Scientist: The target is the cytoplasmic chaperone TorD from Sphingomonas, possibly a single domain of it: MEQLSPTDALREAISRVGSQSAMGRLVGVTQAAVWGWLKLNKPLPAEHVLLVERETGIPKEVLRPDIYPDDSATPRASLEPAR

The starting design is a 94-residue minibinder: SEDLEEYLKSFDVRQYREAKRDFQALLDEGVPRSEIEETFAEYIEEEFPDLVEAFGDPEALAEIFVEALLDADDDESAEEFREKVYEKLLEALA

Backbone model:
């Protein structure tokens, strides 16, 4: 319930890194590109997810749940039936 | 001036081509060029305050730089780019 949306997760990631400019330096894009992600309500691009998780502590499952589904949110019994 | 040359040298060939790519991607998404210039002016003001002080107008700096990046040919060298921007900045100061 208190999970961030992907866009809110991106804003939190930027806050933890320090600024849009700092995020750009981290992931190898310009500040304008980072600003554009926020302007267009985009999530963090897929190619940056693992690096940003490592540097910010925000889980990849929160940054991009469409790419990295959170197994803890799915009951394990439903995925691996009992024998 | 020397401040302008130092700013232009901070844009190595990798950063210059990445900047062109990133600005073009924003245009392709429908972001107005004026908004790209505005956010880039904020970046210049944050990162290169001595350049802004010497030139006096971060929005004009951003306009010149963004125009030069978007007009650059894919095979233009970083040195050719820097010389072109330097000439445009000197003309703007004249």
């Amino acid at each position: 319930m208190e999970q961030l949306s992907p866009t809110d997760a991106l804003r939190e990631a930027i806050s933890r890194v320090g600024s849009q400019s700092a995020m750009g330096r981290l992931v190898g894009v310009t500040q304008a590109a980072v600003w554009g992600w926020l302007k267009l309500n985009k999530p963090l691009p897929a190619e940056h997810v693992l690096l940003v998780e490592r540097e910010t502590g925000i889980p990849k499952e929160v940054l991009r749940p469409d790419i990295y589904p959170d197994d803890s949110a799915t009951p394990r019994a439903s995925l691996e039936p009992a024998r | 001036s020397e401040d302008l040359e130092e700013y232009l040298k901070s844009f190595d060939v990798r950063q210059y081509r990445e900047a062109k790519r990133d600005f073009q991607a924003l245009l392709d998404e429908g972001v107005p060029r004026s908004e790209i210039e505005e956010t880039f002016a904020e970046y210049i003001e944050e990162e290169f305050p001595d350049l802004v002080e010497a030139f006096g107008d971060p929005e004009a700096l951003a306009e010149i730089f963004v125009e030069a990046l978007l007009d650059a040919d894919d095979d233009e060298s970083a040195e050719e780019f820097r010389e072109k921007v330097y000439e445009k900045l000197l003309e703007a100061l004249a």

How does it sit?

Colleague: Its second and third helices and their connecting loop lie against a mostly helical patch. Binder D22, F23 and L26 cover the target's T30, A32, A33 and G36, while binder V31, E35 and T39 gather around the target's W35. Binder E29, E35 and E47 form salt bridges with the target's K42, K39 and R25, respectively. All structures and binding effects here are computed predictions, not experimental measurements.

Scientist: With that design as the incumbent, take L to Q at position 26, Y to M at 43 and E to Q at 47. On the target, the leucine touches A32 and G36, the tyrosine Q31 and the glutamate R25. By your best estimate, is binding strengthened, weakened or preserved?

Colleague: Greatly weakened, by this estimate, with no reliable bound arrangement. Making a nonpolar contact polar while removing a salt bridge may be too costly, though the replacements cannot be judged separately.

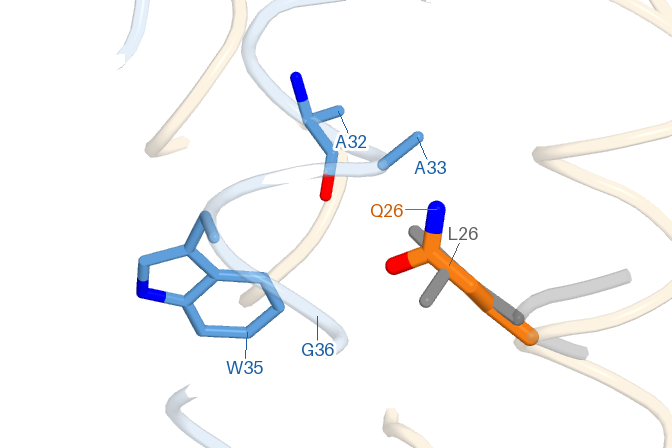
L to Q at position 26, overlaid on the earlier pose, with the old side chain gray, the new one orange and target A32, A33, W35 and G36 blue. Each close-up shows one of several predicted models, with close polar atoms joined by dashes; the description keeps to bonds found in a majority of the models.

Scientist: Predict how E to S at position 29 and E to D at 35 affect complex formation. The first glutamate meets target L40 and K42, the second target W35 and K39.

Colleague: It is predicted to be strongly disfavoured, and no convincing complex emerges. Serine gives up both charge and reach, which may matter, but the aspartate's share is unknown.

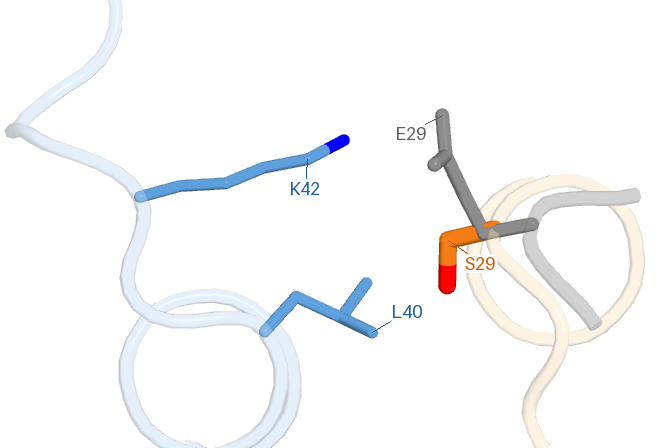
E to S at position 29, overlaid on the earlier pose beside target L40 and K42.

Scientist: True or false: L to M at position 26 with F to M at 40 would boost affinity. The leucine rests on target A32 and G36, and the phenylalanine grazes target Q31.

Colleague: False; predicted affinity falls sharply, and the binder's placement becomes uncertain. Methionine is still hydrophobic, so its different shape and greater flexibility may be the problem.

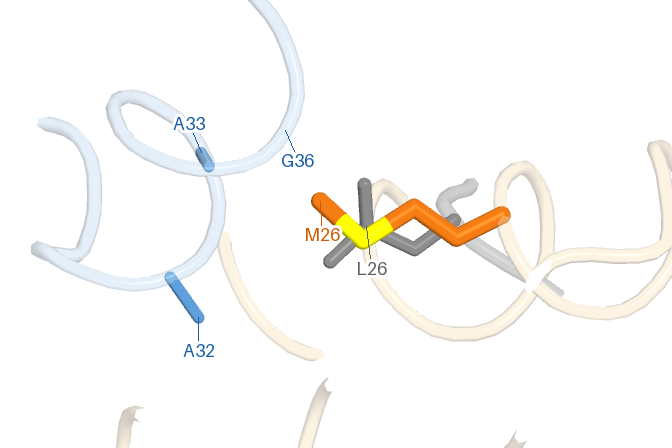
L to M at position 26, overlaid on the earlier pose near target A32, A33 and G36.

Scientist: Give a verdict on V to A at position 31, E to K at 35 and E to R at 46: tighter, looser or the same? On the target, the valine touches W35 and L40, the first glutamate meets W35 and K39, and the second skims S21.

Colleague: Much looser, as modelled, without a dependable pose. Lysine would put like charges together at target K39, and alanine probably leaves hydrophobic surface uncovered.

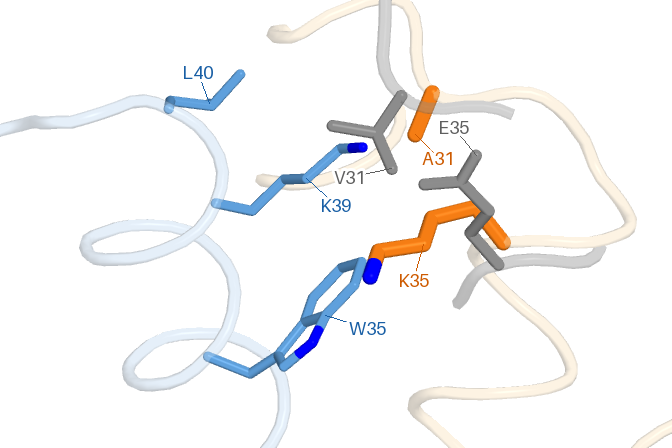
V to A at position 31 and E to K at 35, overlaid on the earlier pose by target W35, K39 and L40.

Scientist: What is your estimate for T to N at position 39 with E to D at 79? The threonine hydrogen-bonds to target Q31 and lies against A32 and W35; the glutamate has no lasting target contact.

Colleague: Binding strengthens, by this estimate, and this variant becomes the incumbent. Binder N39 keeps the bond to target Q31 and the contact with W35 but leaves A32, while binder D79 stays off the interface. The amide may suit the glutamine better, although no added contact explains the gain and neither replacement is isolated.

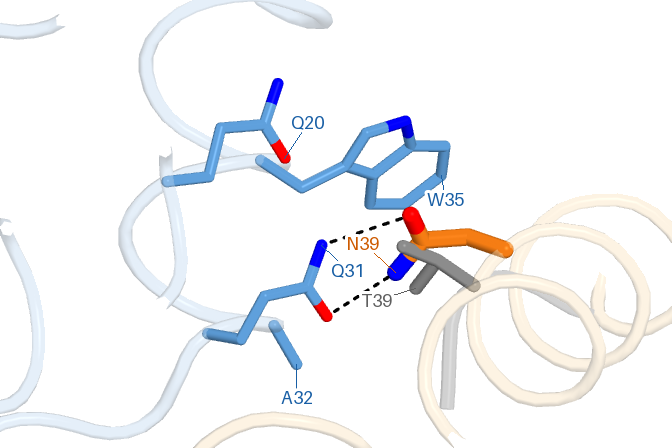
T to N at position 39, with target Q20, Q31, A32 and W35.

Scientist: Predict the effect of E to I at position 35 and N to D at 39. Both current residues touch target W35, and they pair with its K39 and Q31, respectively.

Colleague: Complex formation is predicted to be heavily disfavoured, with no trustworthy pose. Isoleucine cannot make the salt bridge, and aspartate lacks asparagine's hydrogen-bond donor; either could contribute.

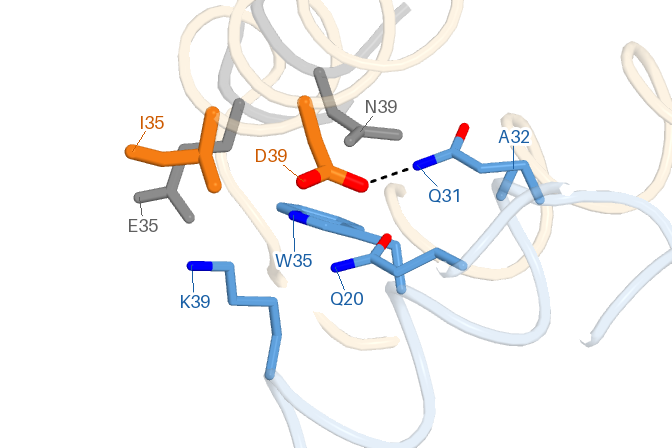
N to D at position 39 and E to I at 35, with target Q20, Q31, A32, W35 and K39.

Scientist: True or false: affinity rises with D to G at position 22, L to S at 26 and E to R at 35. On the target, the aspartate bonds to T30 and touches A33, the leucine covers A32, W35 and G36, and the glutamate meets W35 and K39.

Colleague: False; computed affinity drops steeply, and no clear binding mode remains. Glycine and serine probably strip away packing and loosen the second helix, while arginine would face the target's positive K39.

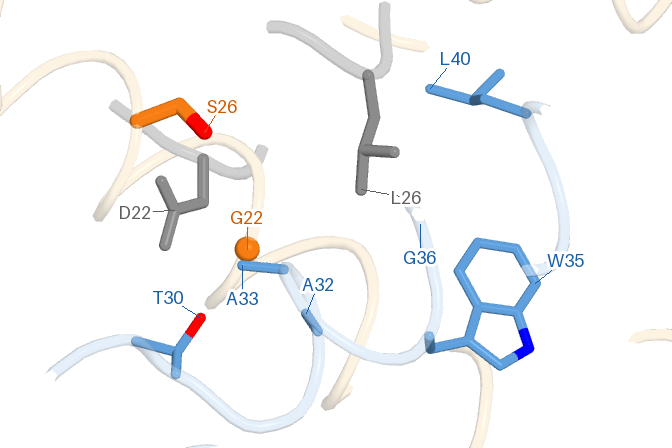
D to G at position 22 and L to S at 26, with target T30, A32, A33, W35, G36 and L40.

Scientist: Your verdict on E to P at position 29 and N to S at 39? The glutamate contacts target L40 and K42, the asparagine target Q31 and W35.

Colleague: Far looser, in the prediction. Serine keeps both partners, and proline still touches target L40 but loses the salt bridge. Binder D22 and Y43 even gain contacts with target A32 and S21. Proline may also distort the end of the second helix.

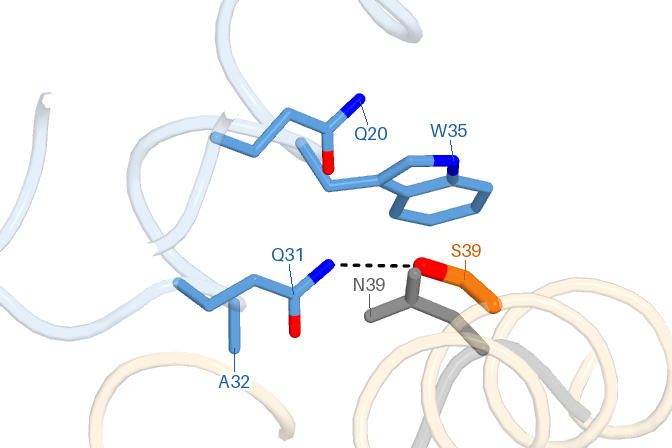
N to S at position 39, with target Q20, Q31, A32 and W35.

Scientist: Would D to H at position 22 with L to A at 26 strengthen, weaken or preserve binding? The aspartate meets target T30 and A33, the leucine target A32, W35 and G36.

Colleague: Preserve it, by this estimate, so the incumbent stays. Histidine lies on target A32 and A33, and alanine on W35. Binder E18 now reaches target V29 and the T30 backbone, and binder F23 reaches target W35. These gains may offset the losses, which include the bridge to target K42 and binder E35's contact with the tryptophan.

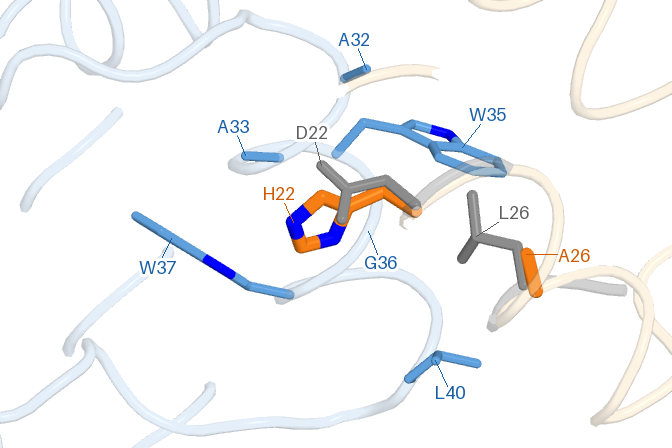
D to H at position 22 and L to A at 26, with the old binder overlaid on the new pose near target A32, A33, W35, G36, W37 and L40.

Scientist: True or false: Q to M at position 15, A to T at 19 and F to Y at 23 would boost affinity. The first two residues only brush target T30, and the phenylalanine sits on target A32.

Colleague: True, predicted affinity goes up, and all three carry forward. Methionine settles against target T30, threonine grazes T30 and A32, and tyrosine keeps A32. Binder D22 and L26 add contacts with target A32 and L40, though the bridge to target K42 goes. Broader packing along the second helix is a plausible cause.

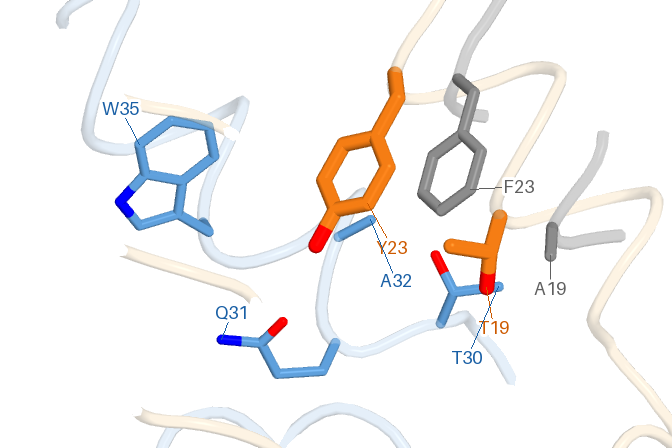
F to Y at position 23 and A to T at 19, with target T30, Q31, A32 and W35.

Scientist: Tighter, looser or the same for E to N at position 47 and A to L at 68? The glutamate touches target S21 and pairs with R25; the alanine makes no regular target contact.

Colleague: About the same, as modelled, so neither is kept. Asparagine hydrogen-bonds to target S21, perhaps compensating for the lost salt bridge, and leucine finds no steady partner on the target.

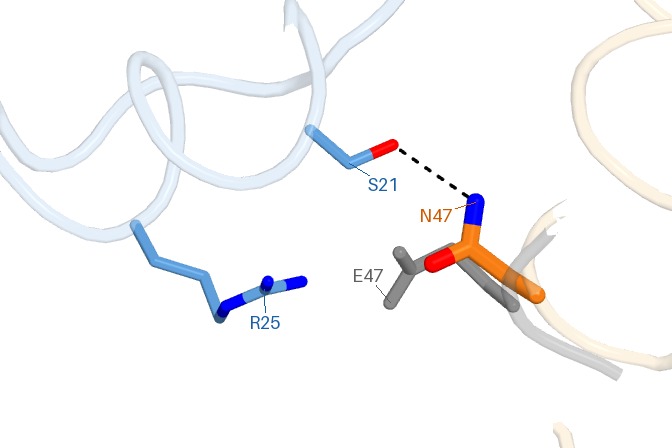
E to N at position 47, with target S21 and R25.

Scientist: Could you estimate the effect of E to I at position 29 and N to Y at 39? The glutamate now touches only target L40, and the asparagine target Q31 and W35.

Colleague: Binding weakens greatly, by this estimate. Isoleucine keeps target L40, while tyrosine bonds to target Q20 and the Q31 backbone and lies against Q31 and W35. These contacts do not explain the loss.

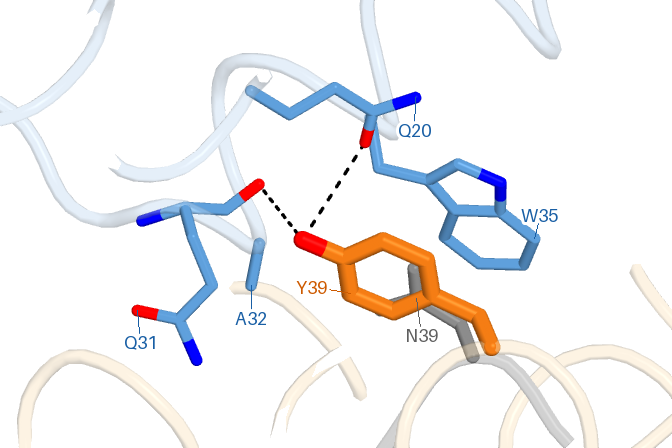
N to Y at position 39, with target Q20, Q31, A32 and W35.

Scientist: Predict the outcome of E to D at position 35 with P to K at 58. The glutamate rests on target W35 and bridges to K39; the proline has no stable target contact.

Colleague: Complex formation is predicted to be favoured, making this the incumbent. Aspartate keeps both interactions and also nestles against target K39. The shorter acid may fit more snugly, though binder K58, still off the interface, could help indirectly. This suggests that the earlier loss involving this aspartate owed more to serine at position 29, or to the different background.

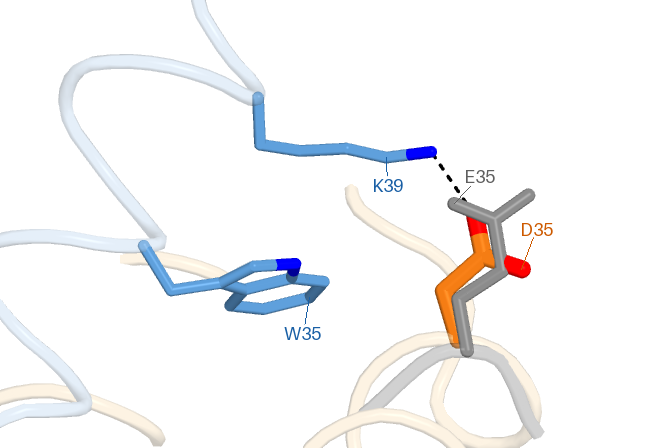
E to D at position 35, with target W35 and K39.

Scientist: True or false: affinity improves with Y to N at position 23, E to A at 29 and N to Q at 39. On the target, the tyrosine covers A32 and W35, the glutamate L40, and the asparagine Q31 and W35.

Colleague: False; expected affinity is much lower. Alanine keeps target L40, but binder N23 hardly reaches target A32, and binder D22 loses it. Glutamine retains target W35 without the bond to Q31. Losing both the ring and that bond probably hurts.

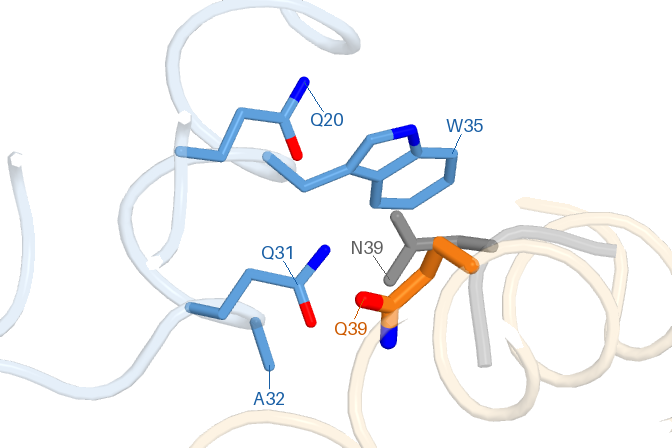
N to Q at position 39, with target Q20, Q31, A32 and W35.

Scientist: Give a verdict on T to N at position 19, Y to T at 23 and I to Y at 36. On the target, the threonine skims T30 and A32, the tyrosine covers A32 and W35, and the isoleucine touches W35.

Colleague: Much looser, by prediction. Binder Y36 covers target A32 and W35, but binder T23 disengages and N19 only brushes target T30. Binder M15 loses its contact and D22 leaves both target alanines, despite some gains, including a restored bridge to target K42. A ring at 36 apparently cannot stand in for one at 23 here.

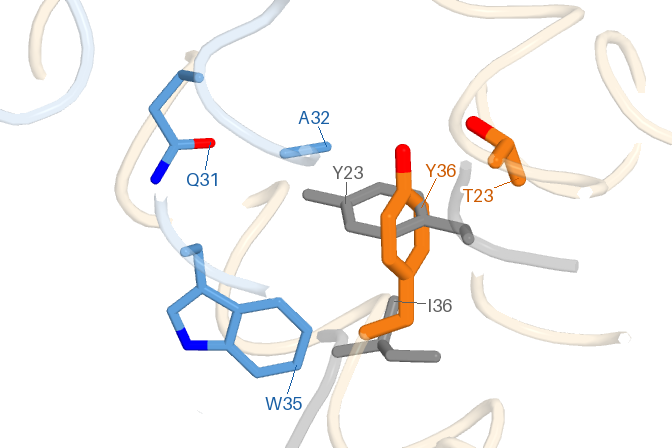
I to Y at position 36 and Y to T at 23, with target Q31, A32 and W35.

Scientist: What is your best estimate for I to M at position 36 with E to N at 47? The isoleucine meets target W35, the glutamate target S21 and R25.

Colleague: Binding weakens, by this estimate. Methionine keeps target W35, asparagine trades the salt bridge for hydrogen bonds to target S21 and R25, and binder E46 also bonds to that serine. Since this asparagine is tolerated in an earlier variant, suspicion falls on the more flexible methionine.

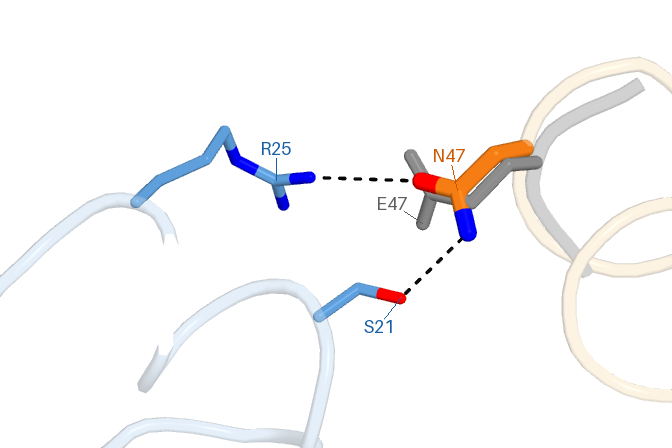
E to N at position 47, beside target S21 and R25.

Scientist: Predict the outcome of L to Y at position 26 and N to I at 39. The leucine spans target W35, G36 and L40; the asparagine bonds to target Q31 and touches W35.

Colleague: Complex formation is predicted to be strongly disfavoured, with no credible placement. Tyrosine may crowd the target helix at G36, and isoleucine's side chain cannot hydrogen-bond.

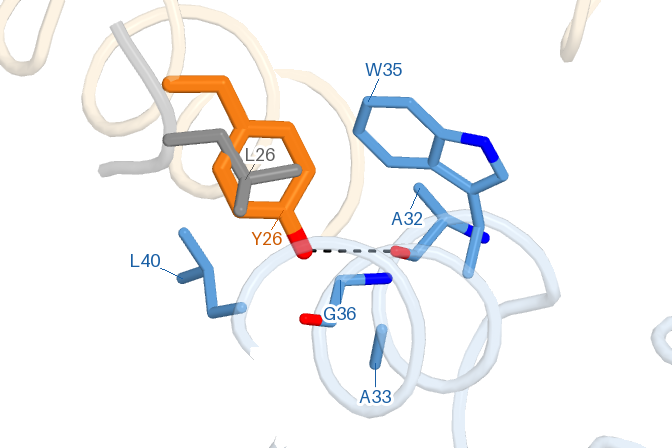
L to Y at position 26, with target A32, A33, W35, G36 and L40.

Scientist: True or false: V to F at position 31 and Y to R at 43 would boost affinity. The valine lies against target W35 and K39, the tyrosine against target Q31.

Colleague: False; modelled affinity falls a long way, and the pose is unresolved. Phenylalanine may be too bulky for the loop site, while arginine brings positive charge toward an already basic surface.

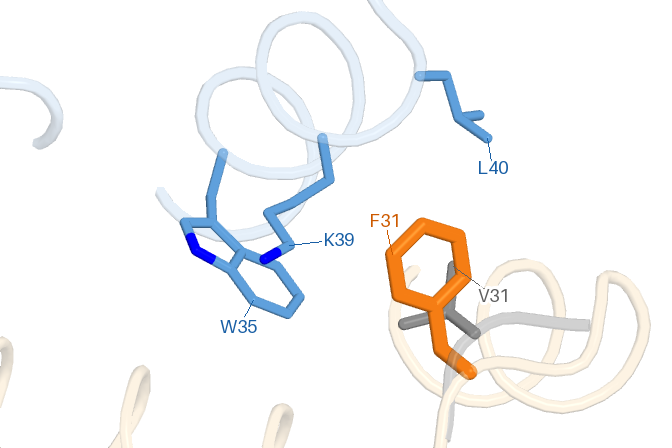
V to F at position 31, with target W35, K39 and L40.

Scientist: Your verdict on T to V at position 19 and Y to F at 43? The threonine lightly touches target T30 and A32, and the tyrosine rests on target Q31.

Colleague: About the same, as computed, so the incumbent stands. Valine makes fuller contact with target T30 and phenylalanine keeps Q31, suggesting that neither hydroxyl is essential.

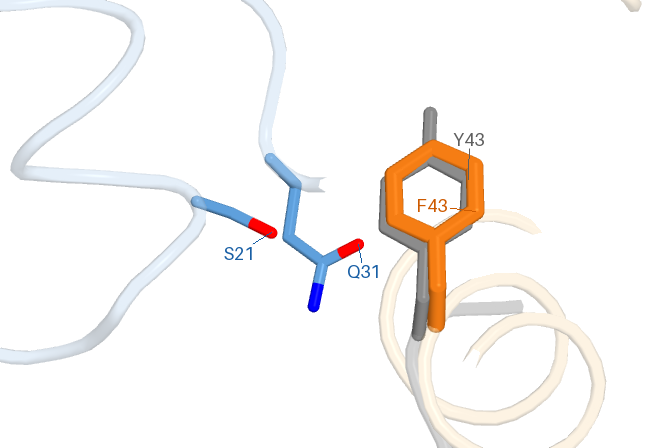
Y to F at position 43, with target S21 and Q31.

Scientist: Which design comes out best overall?

Colleague: The incumbent, predicted to bind far better than the start: SEDLEEYLKSFDVRMYRETKRDYQALLDEGVPRSDIEENFAEYIEEEFPDLVEAFGDKEALAEIFVEALLDADDDESADEFREKVYEKLLEALA

It carries Q to M at position 15, A to T at 19, F to Y at 23, E to D at 35, T to N at 39, P to K at 58 and E to D at 79, and its interface is modelled with confidence.

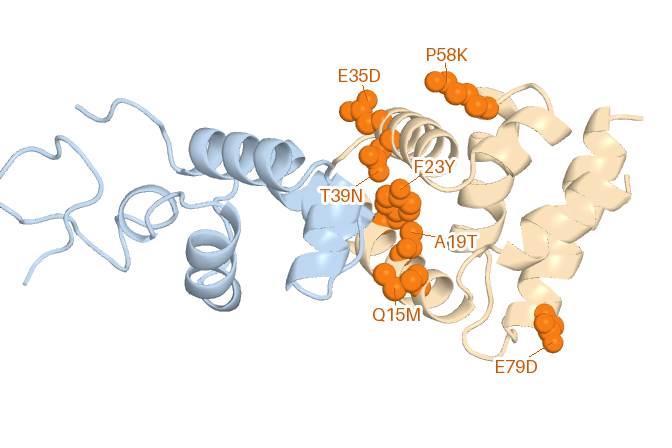
The final complex, with the target pale blue, the binder pale orange and side chains that differ from the start as orange spheres.

Scientist: So what does this target want from a binder?

Colleague: The predictions favour close packing around the target's W35, supplied by an aromatic ring at binder position 23 and branched aliphatic residues at 26, 31 and 36. Methionine at 15 extends the packing to target T30, and either tyrosine or phenylalanine at 43 covers target Q31. Compact polar residues supply hydrogen bonds: binder D22 to target T30, and binder N39 to target Q31. Acids suit the edges, where binder D35 and E47 pair with target K39 and R25, and binder E46 bonds to target S19.

Because the replacements come in groups, the warnings are inferences. The predictions argue against positive charge at binder position 35, losing the ring at 23 or 43, and adding aromatic bulk at 26, 31 or 39. They also favour keeping binder E29 and N39, since every variant replacing either fares much worse, even when most contacts survive.